A binder for this site on NADP oxidoreductase from Coprobacter faced a mixed chemical problem. It had to satisfy the backbone hydrogen-bonding groups of an exposed strand, cover neighbouring nonpolar side chains, and accommodate the charged residues around them.

Target sequence: MEKFKVIILLAHPNIQDSQANKALIETIKEYPYVGIINLYDNPYDVEMQINMISDSKAVIFQFPLYWASAPSELKKWIDDVFTPISKTNIVKDKPLQIITTTASEYEAYRSGGRNKFTLDELLRPYEMLANHSGMKWCTPMAVYGINTPSVAINIEKGKKEYRNIIEQLIK

Starting minibinder (66 residues): MLRVEILGSSASPDGTSTLTFADPDGREGEFSYQRDPSLPDPAEARRAQREAYEEFLEALAEFEAQ

Predicted structure:
């Protein structure tokens, strides 16, 4: 029986309107053994998703960065799913990969930049989640600057990086 | 080979849950299963949910073959 190797939690409130997140999904959805769970505007079955996570090798959180964090439905999903699995080893040693996008350019997210803090600093709560649950924290991937003139170039680079990530995770 | 997006689920008052999913070309399918929240033993409930999930994987394999 074939099983998903990679589970992507996609938290975008309006994926159809997304330039970057939609393109990222489109470039990787043809890979075998990748399951994509769309978290917005759709109820979900927690027990079914725990089974999907249990069989998988890796978990991806994909979202636009809104107000220094993921959109609200990802937090709700984390609360619903990690509460029951916190007493188990279901996610132990599994990679947790963040795929995110930012409106501002890379230089805004650094010491001396307009936004002051690096992406890594903003993603600490997810790194803490990985540590606490025994997951393996992967270097986050970001497409920066989606509200800049460089958006098309940045998306193409991100698509290539995302394909490489998926290819490594499904091995 | 499994390549699907889970679009969501719905539940009816009779305890039936329905998962909706799509392939990369946008072709949609459904899978229905019985939720039984009244099972008294947590281990029995977990086994029933595992069985439903395995039936879902079989349904996905049949969907891909079409």
């Amino acid at each position: 029986m074939e099983k998903f190797k990679v589970i992507i939690l996609l938290a975008h409130p309006n994926i159809q309107d997304s330039q970057a997140n939609k393109a990222l999904i489109e470039t990787i959805k043809e890979y075998p053994y990748v399951g994509i769970i769309n978290l917005y505007d759709n109820p979900y079955d927690v027990e079914m998703q725990i089974n999907m996570i249990s069989d998988s090798k890796a978990v991806i959180f994909q979202f636009p960065l809104y107000w220094a964090s993921a959109p609200s439905e990802l937090k709700k999903w984390i609360d619903d799913v990690f509460t029951p699995i916190s007493k188990t080893n279901i996610v132990k040693d599994k990679p947790l990969q963040i795929i995110t996008t930012t409106a501002s350019e890379y230089e805004a997210y650094r010491s001396g930049g307009r936004n002051k803090f690096t992406l890594d600093e903003l993603l600490r709560p997810y790194e803490m989640l990985a540590n606490h649950s025994g997951m393996k924290w992967c270097t986050p991937m970001a497409v920066y600057g989606i509200n800049t003139p460089s958006v098309a170039i940045n998306i193409e680079k991100g698509k290539k990086e995302y394909r490489n990530i998926i290819e490594q995770l499904i091995k | 080979m499994l390549r699907v997006e889970i679009l969501g689920s719905s539940a009816s008052p009779d305890g039936t849950s329905t998962l909706t999913f799509a392939d990369p070309d946008g072709r949609e399918g459904e899978f229905s299963y019985q939720r039984d929240p009244s099972l008294p033993d947590p281990a029995e409930a977990r086994r029933a949910q595992r069985e439903a999930y395995e039936e879902f994987l079989e349904a996905l394999a049949e969907f891909e073959a079409q």

In the starting model, the binder's first strand paired with the target around I36 and N38, while its helix lay against target F4 and the helical stretch from E47 to D55. All structures and outcomes were computed, and none was checked by experiment.

## Mutant 1: R3->H/E55->R

Binder R3 lay against target E30, Y31 and P32, while binder E55 had no steady contact. Predicted affinity increased relative to the starting design, and both changes were kept. H3 retained those neighbours and hydrogen-bonded to the backbone of target K29 and E30, while R55 stayed clear. The compact polar ring may have suited this loop, although some strand pairing with target I36 was lost.

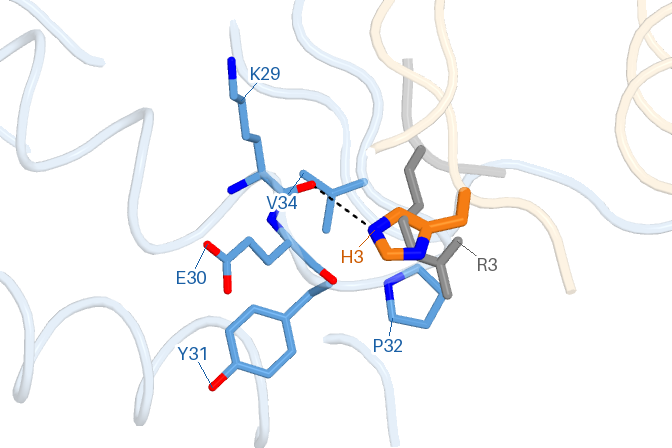
R3->H beside target K29, E30, Y31 and P32, with the old side chain gray, the new one orange and target residues blue. Each close-up shows one of several predicted models, with close polar atoms joined by dashes; the description keeps to bonds found in a majority of the models.

## Mutant 2: S9->A/Q49->D

Binder S9 hydrogen-bonded to the backbone of target P43, and binder Q49 touched target E47. The predicted strength of binding shrank, and the mutant was dropped. A9 made a backbone bond to target P43 and met Y44, while D49 placed a negative charge near target E47. Binder H3 and E5 lost their polar links to target K29, but the cause remained uncertain.

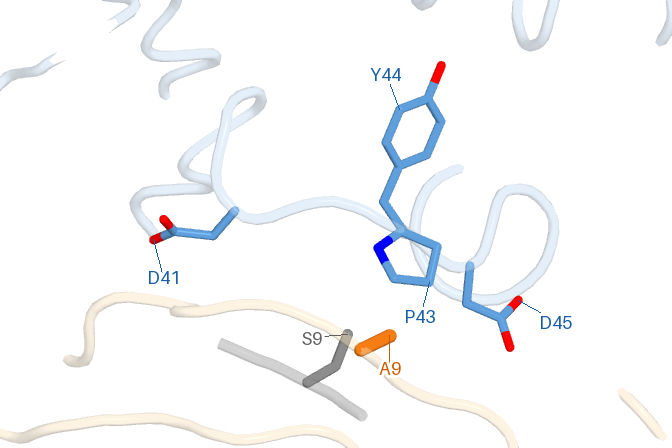
S9->A near target P43, Y44 and D45.

## Mutant 3: M1->T/Y53->L

Binder M1 contacted target E2, P32 and Y33. Binder Y53 covered target M48, N51 and M52 and hydrogen-bonded to D55. The binder bearing both changes was predicted to underperform the best design so far by a wide margin. No reliable pose emerged. Leucine lacks tyrosine's broad ring and hydroxyl, which may have mattered, as may the shorter first residue.

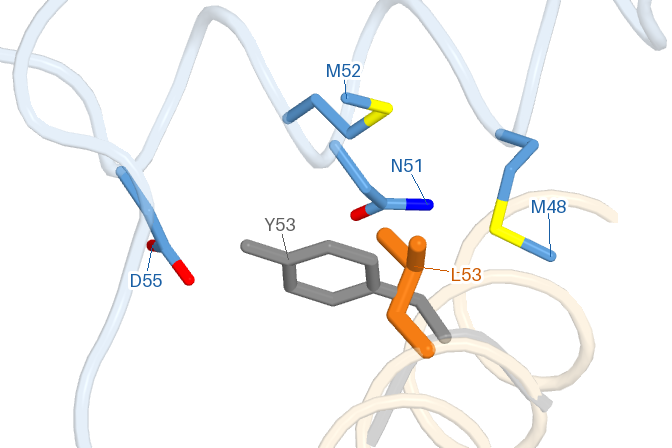
Y53->L overlaid on the earlier design's pose, beside target M48, N51, M52 and D55.

## Mutant 4: H3->L/L60->V

Binder H3 bonded to the backbone of target K29 and E30, and binder L60 touched target F4. Predicted affinity diminished. L3 turned to target I28, K29, V34 and I36, and V60 no longer reached target F4 steadily. The new nonpolar contacts apparently did not repay these losses.

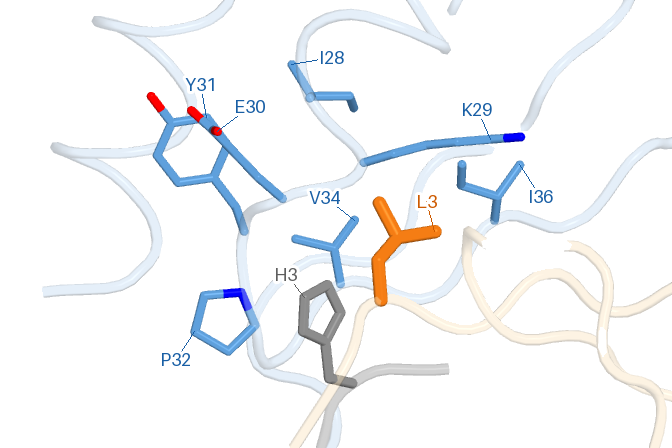
H3->L among target I28, K29, E30, V34 and I36.

## Mutant 5: I6->W/E58->F

Binder I6 sat against target F4 and M52, and binder E58 against target M1. With these changes, modelled binding went down sharply. F58 still touched target M1, but W6 lay against target N42 instead, suggesting that the indole was too large for isoleucine's nonpolar niche.

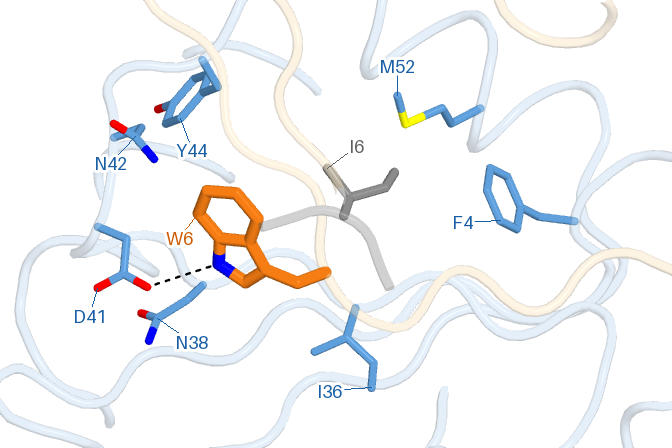
I6->W near target F4, N42 and M52.

## Mutant 6: L2->W/A52->R

Binder L2 touched target E2, K3, F4 and Y33, with backbone bonds to E2 and Y33. Binder A52 grazed target M48. Binding was predicted to be poorer. W2 kept most contacts but fitted less closely against target Y33, and R52 only brushed target D45, E47 and M48. The extra bulk seemed to buy little.

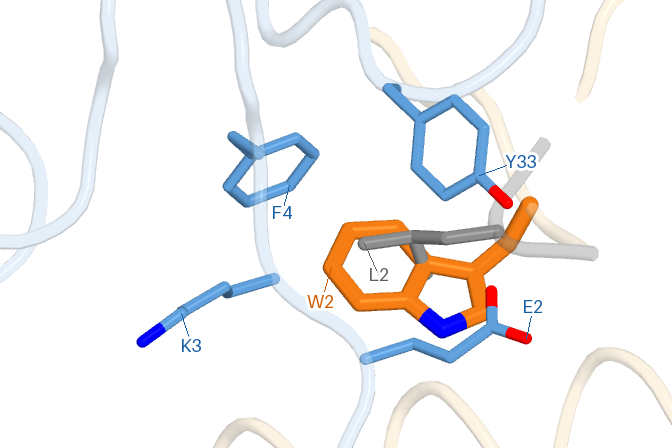
L2->W beside target E2, K3, F4 and Y33.

## Mutant 7: M1->A/L2->A

Binder M1 and L2 together covered target E2, K3, F4, P32 and Y33. Predicted affinity decreased greatly, and the model found no dependable pose. Trimming both side chains to methyl groups probably removed a nonpolar anchor.

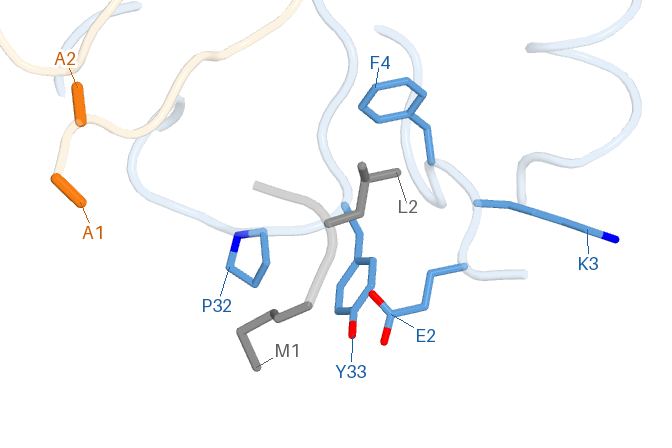
M1->A/L2->A overlaid on the earlier design's pose, beside target E2, K3, F4, P32 and Y33.

## Mutant 8: L2->Q/A52->L

Binder L2 rested against target E2 to F4 and Y33, and binder A52 skimmed target M48. The computed strength of binding fell. Q2 made only glancing contact with target Y31 to V34, and binder M1 moved onto the vacated patch, which suggested a preference there for nonpolar groups. L52 remained marginal.

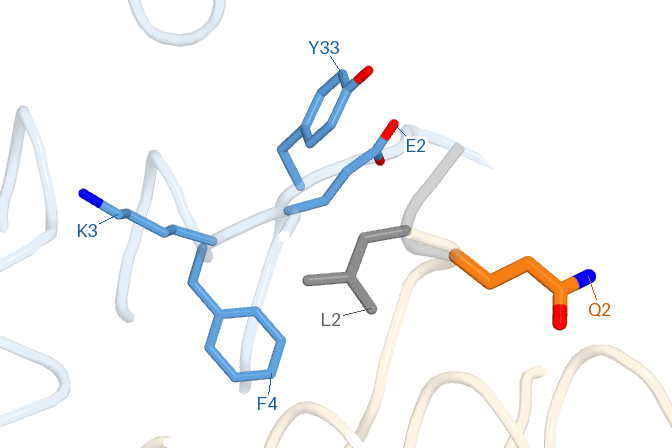
L2->Q near target E2, K3, F4 and Y33.

## Mutant 9: L2->F/A52->V

Binder L2 again started against target E2 to F4 and Y33, with binder A52 at the fringe of target M48. This mutant was predicted to fall far short of the best design so far. F2 kept much the same contacts as tryptophan had, and V52 hardly reached the target. Binder H3 and E5 lost their bonds to target K29, but the contacts did not explain so large a drop.

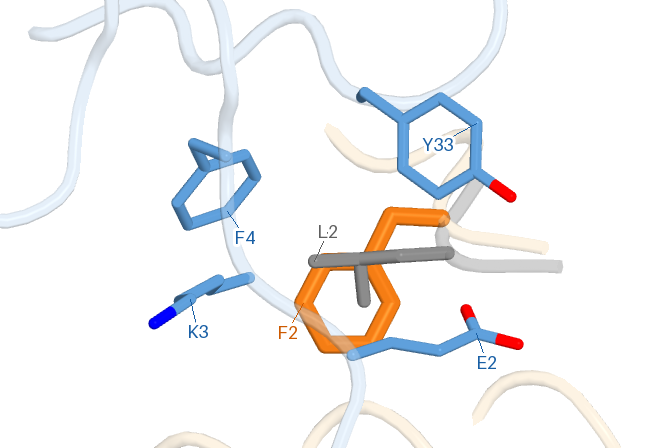
L2->F beside target E2, K3, F4 and Y33.

## Mutant 10: L2->K/L60->F

Binder L2 and L60 both touched target F4. Predicted affinity diminished steeply. F60 kept that contact, but K2 was left at the periphery and binder M1 shifted into its place. As with glutamine, a polar tip probably suited this patch poorly.

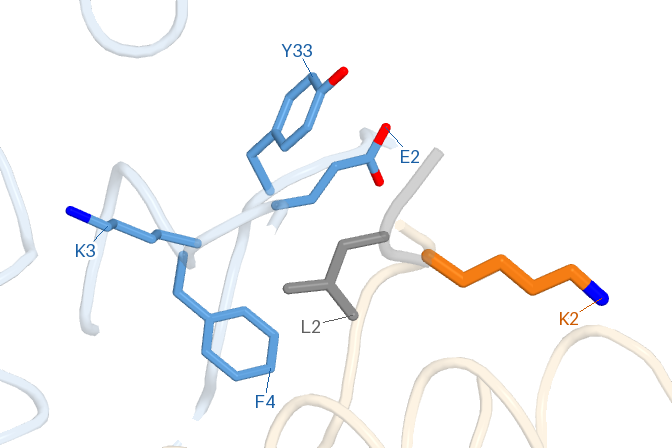
L2->K near target E2, K3, F4 and Y33.

## Mutant 11: S9->A/L19->T

Binder S9 bonded to the backbone of target P43, and binder L19 touched target M48. Modelled binding went up, and this became the best design so far. A9 bonded through its backbone to target P43 and lay against Y44 and D45, while T19 lost steady contact. Binder L2 and V4 gained backbone bonds to target V34 and I36, so fuller strand pairing may have helped. S9->A had also appeared in mutant 2, so its value probably depended on context.

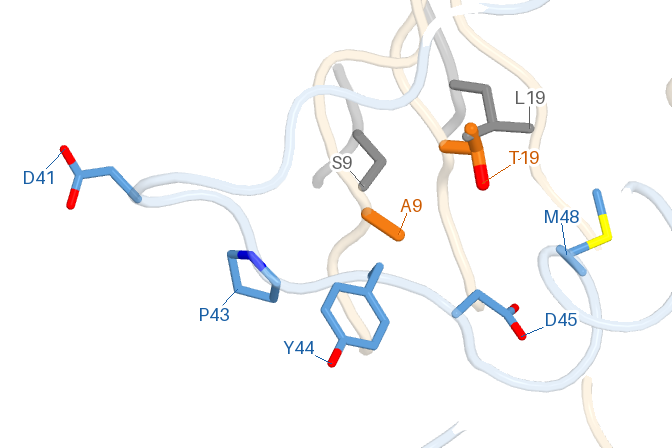
S9->A/L19->T near target P43, Y44, D45 and M48.

## Mutant 12: I6->L/S17->R

Binder I6 paired with target I36 and N38 and touched I37 and M52. Binder S17 hydrogen-bonded to target D45. Binding was predicted to be much poorer, with no trustworthy pose. Leucine lacks the beta branch that favors strands, and arginine may have been too long despite its complementary charge.

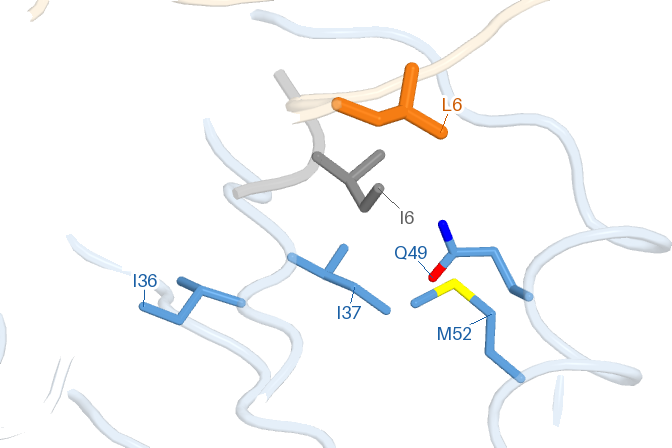
I6->L overlaid on the earlier design's pose, near target I36, I37 and M52.

## Mutant 13: L2->A/L57->K

Binder L2 touched target E2 to F4 and paired with Y33 and V34. Binder L57 covered target M1 and F4. Predicted affinity decreased substantially. A2 merely brushed target P32, and K57 formed a salt bridge with target D55. That ion pair apparently could not replace the nonpolar cover of target F4.

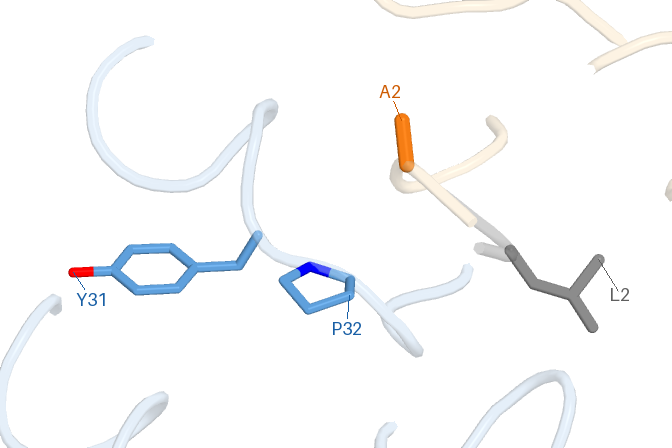
L2->A near target Y31 and P32, with the old binder overlaid on the new pose.

## Mutant 14: Q49->D/E64->L

Binder Q49 touched target E47, and binder E64 had no steady contact. The predicted strength of binding grew greatly, and both changes were carried forward. D49 sat against the like-charged target E47, as in mutant 2, and L64 stayed off the interface. The contacts did not explain the gain, and neither change could be credited alone.

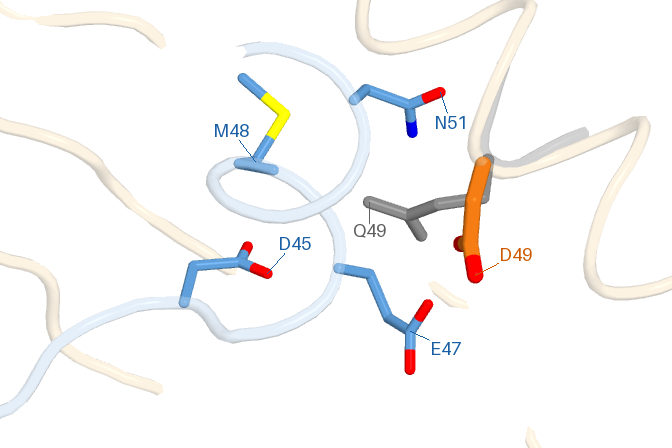
Q49->D beside target D45, E47, M48 and N51.

## Mutant 15: M1->A/D49->N

Binder M1 lay along target E30, Y31 and P32, and binder D49 against target E47. The mutant was predicted to underperform the best design so far considerably. A1 touched target P32 and Y33, and N49 hydrogen-bonded to target E47. Since relieving the charge conflict looked favorable, the lost methionine was the likelier cause.

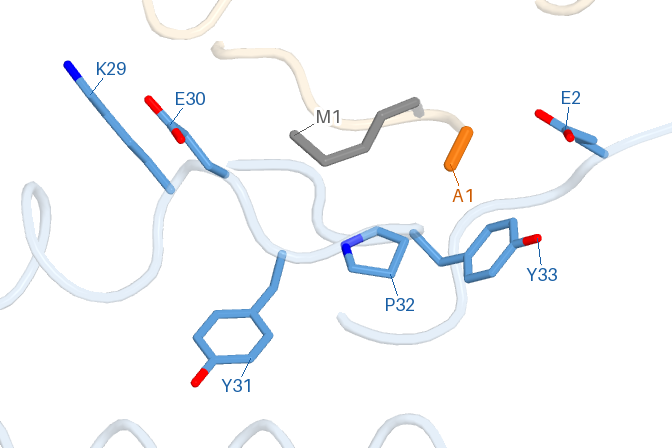
M1->A near target E30, Y31, P32 and Y33.

## Mutant 16: L7->A/L57->M

The backbone of binder L7 bonded to target N42, and binder L57 touched target M1 and F4. Predicted affinity diminished markedly. M57 kept both neighbours, but A7 lost the bond and only grazed target N38 and D41. Leucine may have helped hold this part of the strand in place.

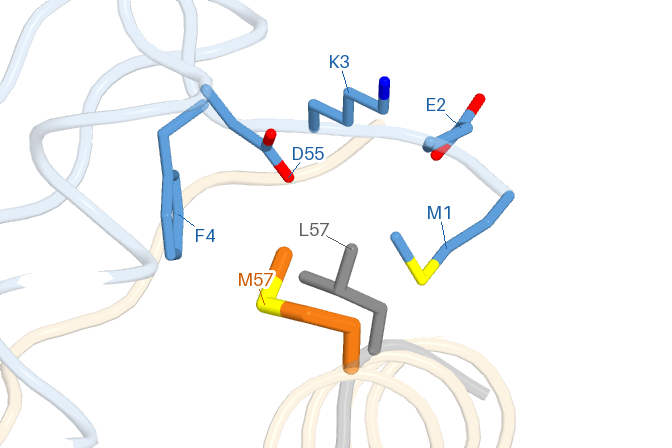
L57->M beside target M1 and F4.

## Mutant 17: A11->E/S17->V/D25->E/E44->A

Binder S17 hydrogen-bonded to target D45, while binder A11, D25 and E44 had no steady contacts. Modelled binding went up, and all four changes were kept. V17 rested against target D45, and the other three remained off the interface. Binder Y53 regained its bond to target D55, but it had also done so in mutants 13 and 16. Valine's preference for strands may have contributed.

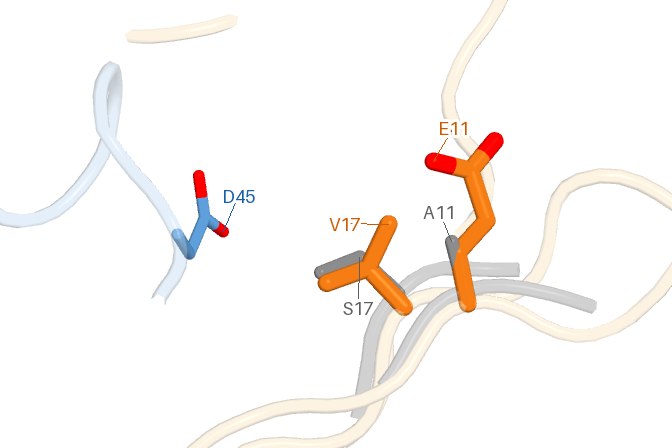
S17->V and A11->E, shown with target D45.

## The resulting design

Mutant 17 was the best overall, with a confidently modelled interface and far better predicted binding than the start. It combined the changes of mutants 1, 11, 14 and 17.

Final sequence: MLHVEILGASESPDGTVTTTFADPEGREGEFSYQRDPSLPDPAAARRADREAYERFLEALAEFLAQ

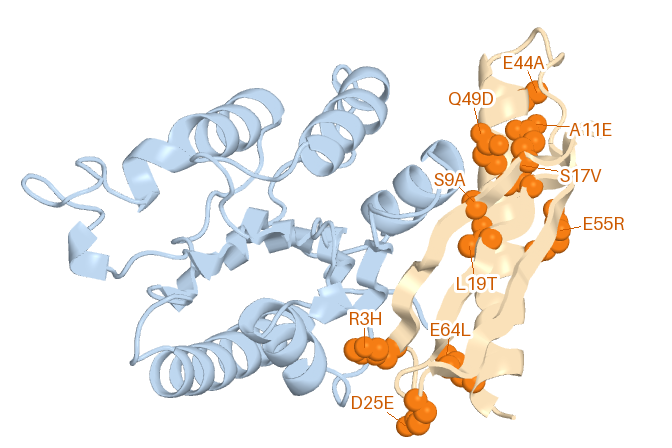
The final complex, with the target pale blue, the binder pale orange and side chains that differ from the start as orange spheres.

## What the predictions favored

The predictions favored a binder strand whose backbone, at L2, V4, I6, L7 and A9, bonded along target Y33 to P43. Side chains mattered too: a long nonpolar M1 over target E30 to P32, a polar H3 beside the target K29 loop, and a beta-branched I6 against target I37 and M52. Binder L2, V4, L57 and L60 gave aliphatic cover to target F4. On the target's helix, binder Y53 supplied a ring for M48 and M52 and a hydroxyl for D55. Binder R50 paired with target D55, and binder R35 with target D45 and E47.

The predictions argued against shortening binder M1, L7, Y53 or L60, replacing I6, putting lysine at position 57, or making L2 smaller, aromatic or polar. Added salt bridges or hydrogen bonds did not rescue mutants that lost nonpolar contact. Because every mutant carried several changes, these preferences for individual positions remain inferences.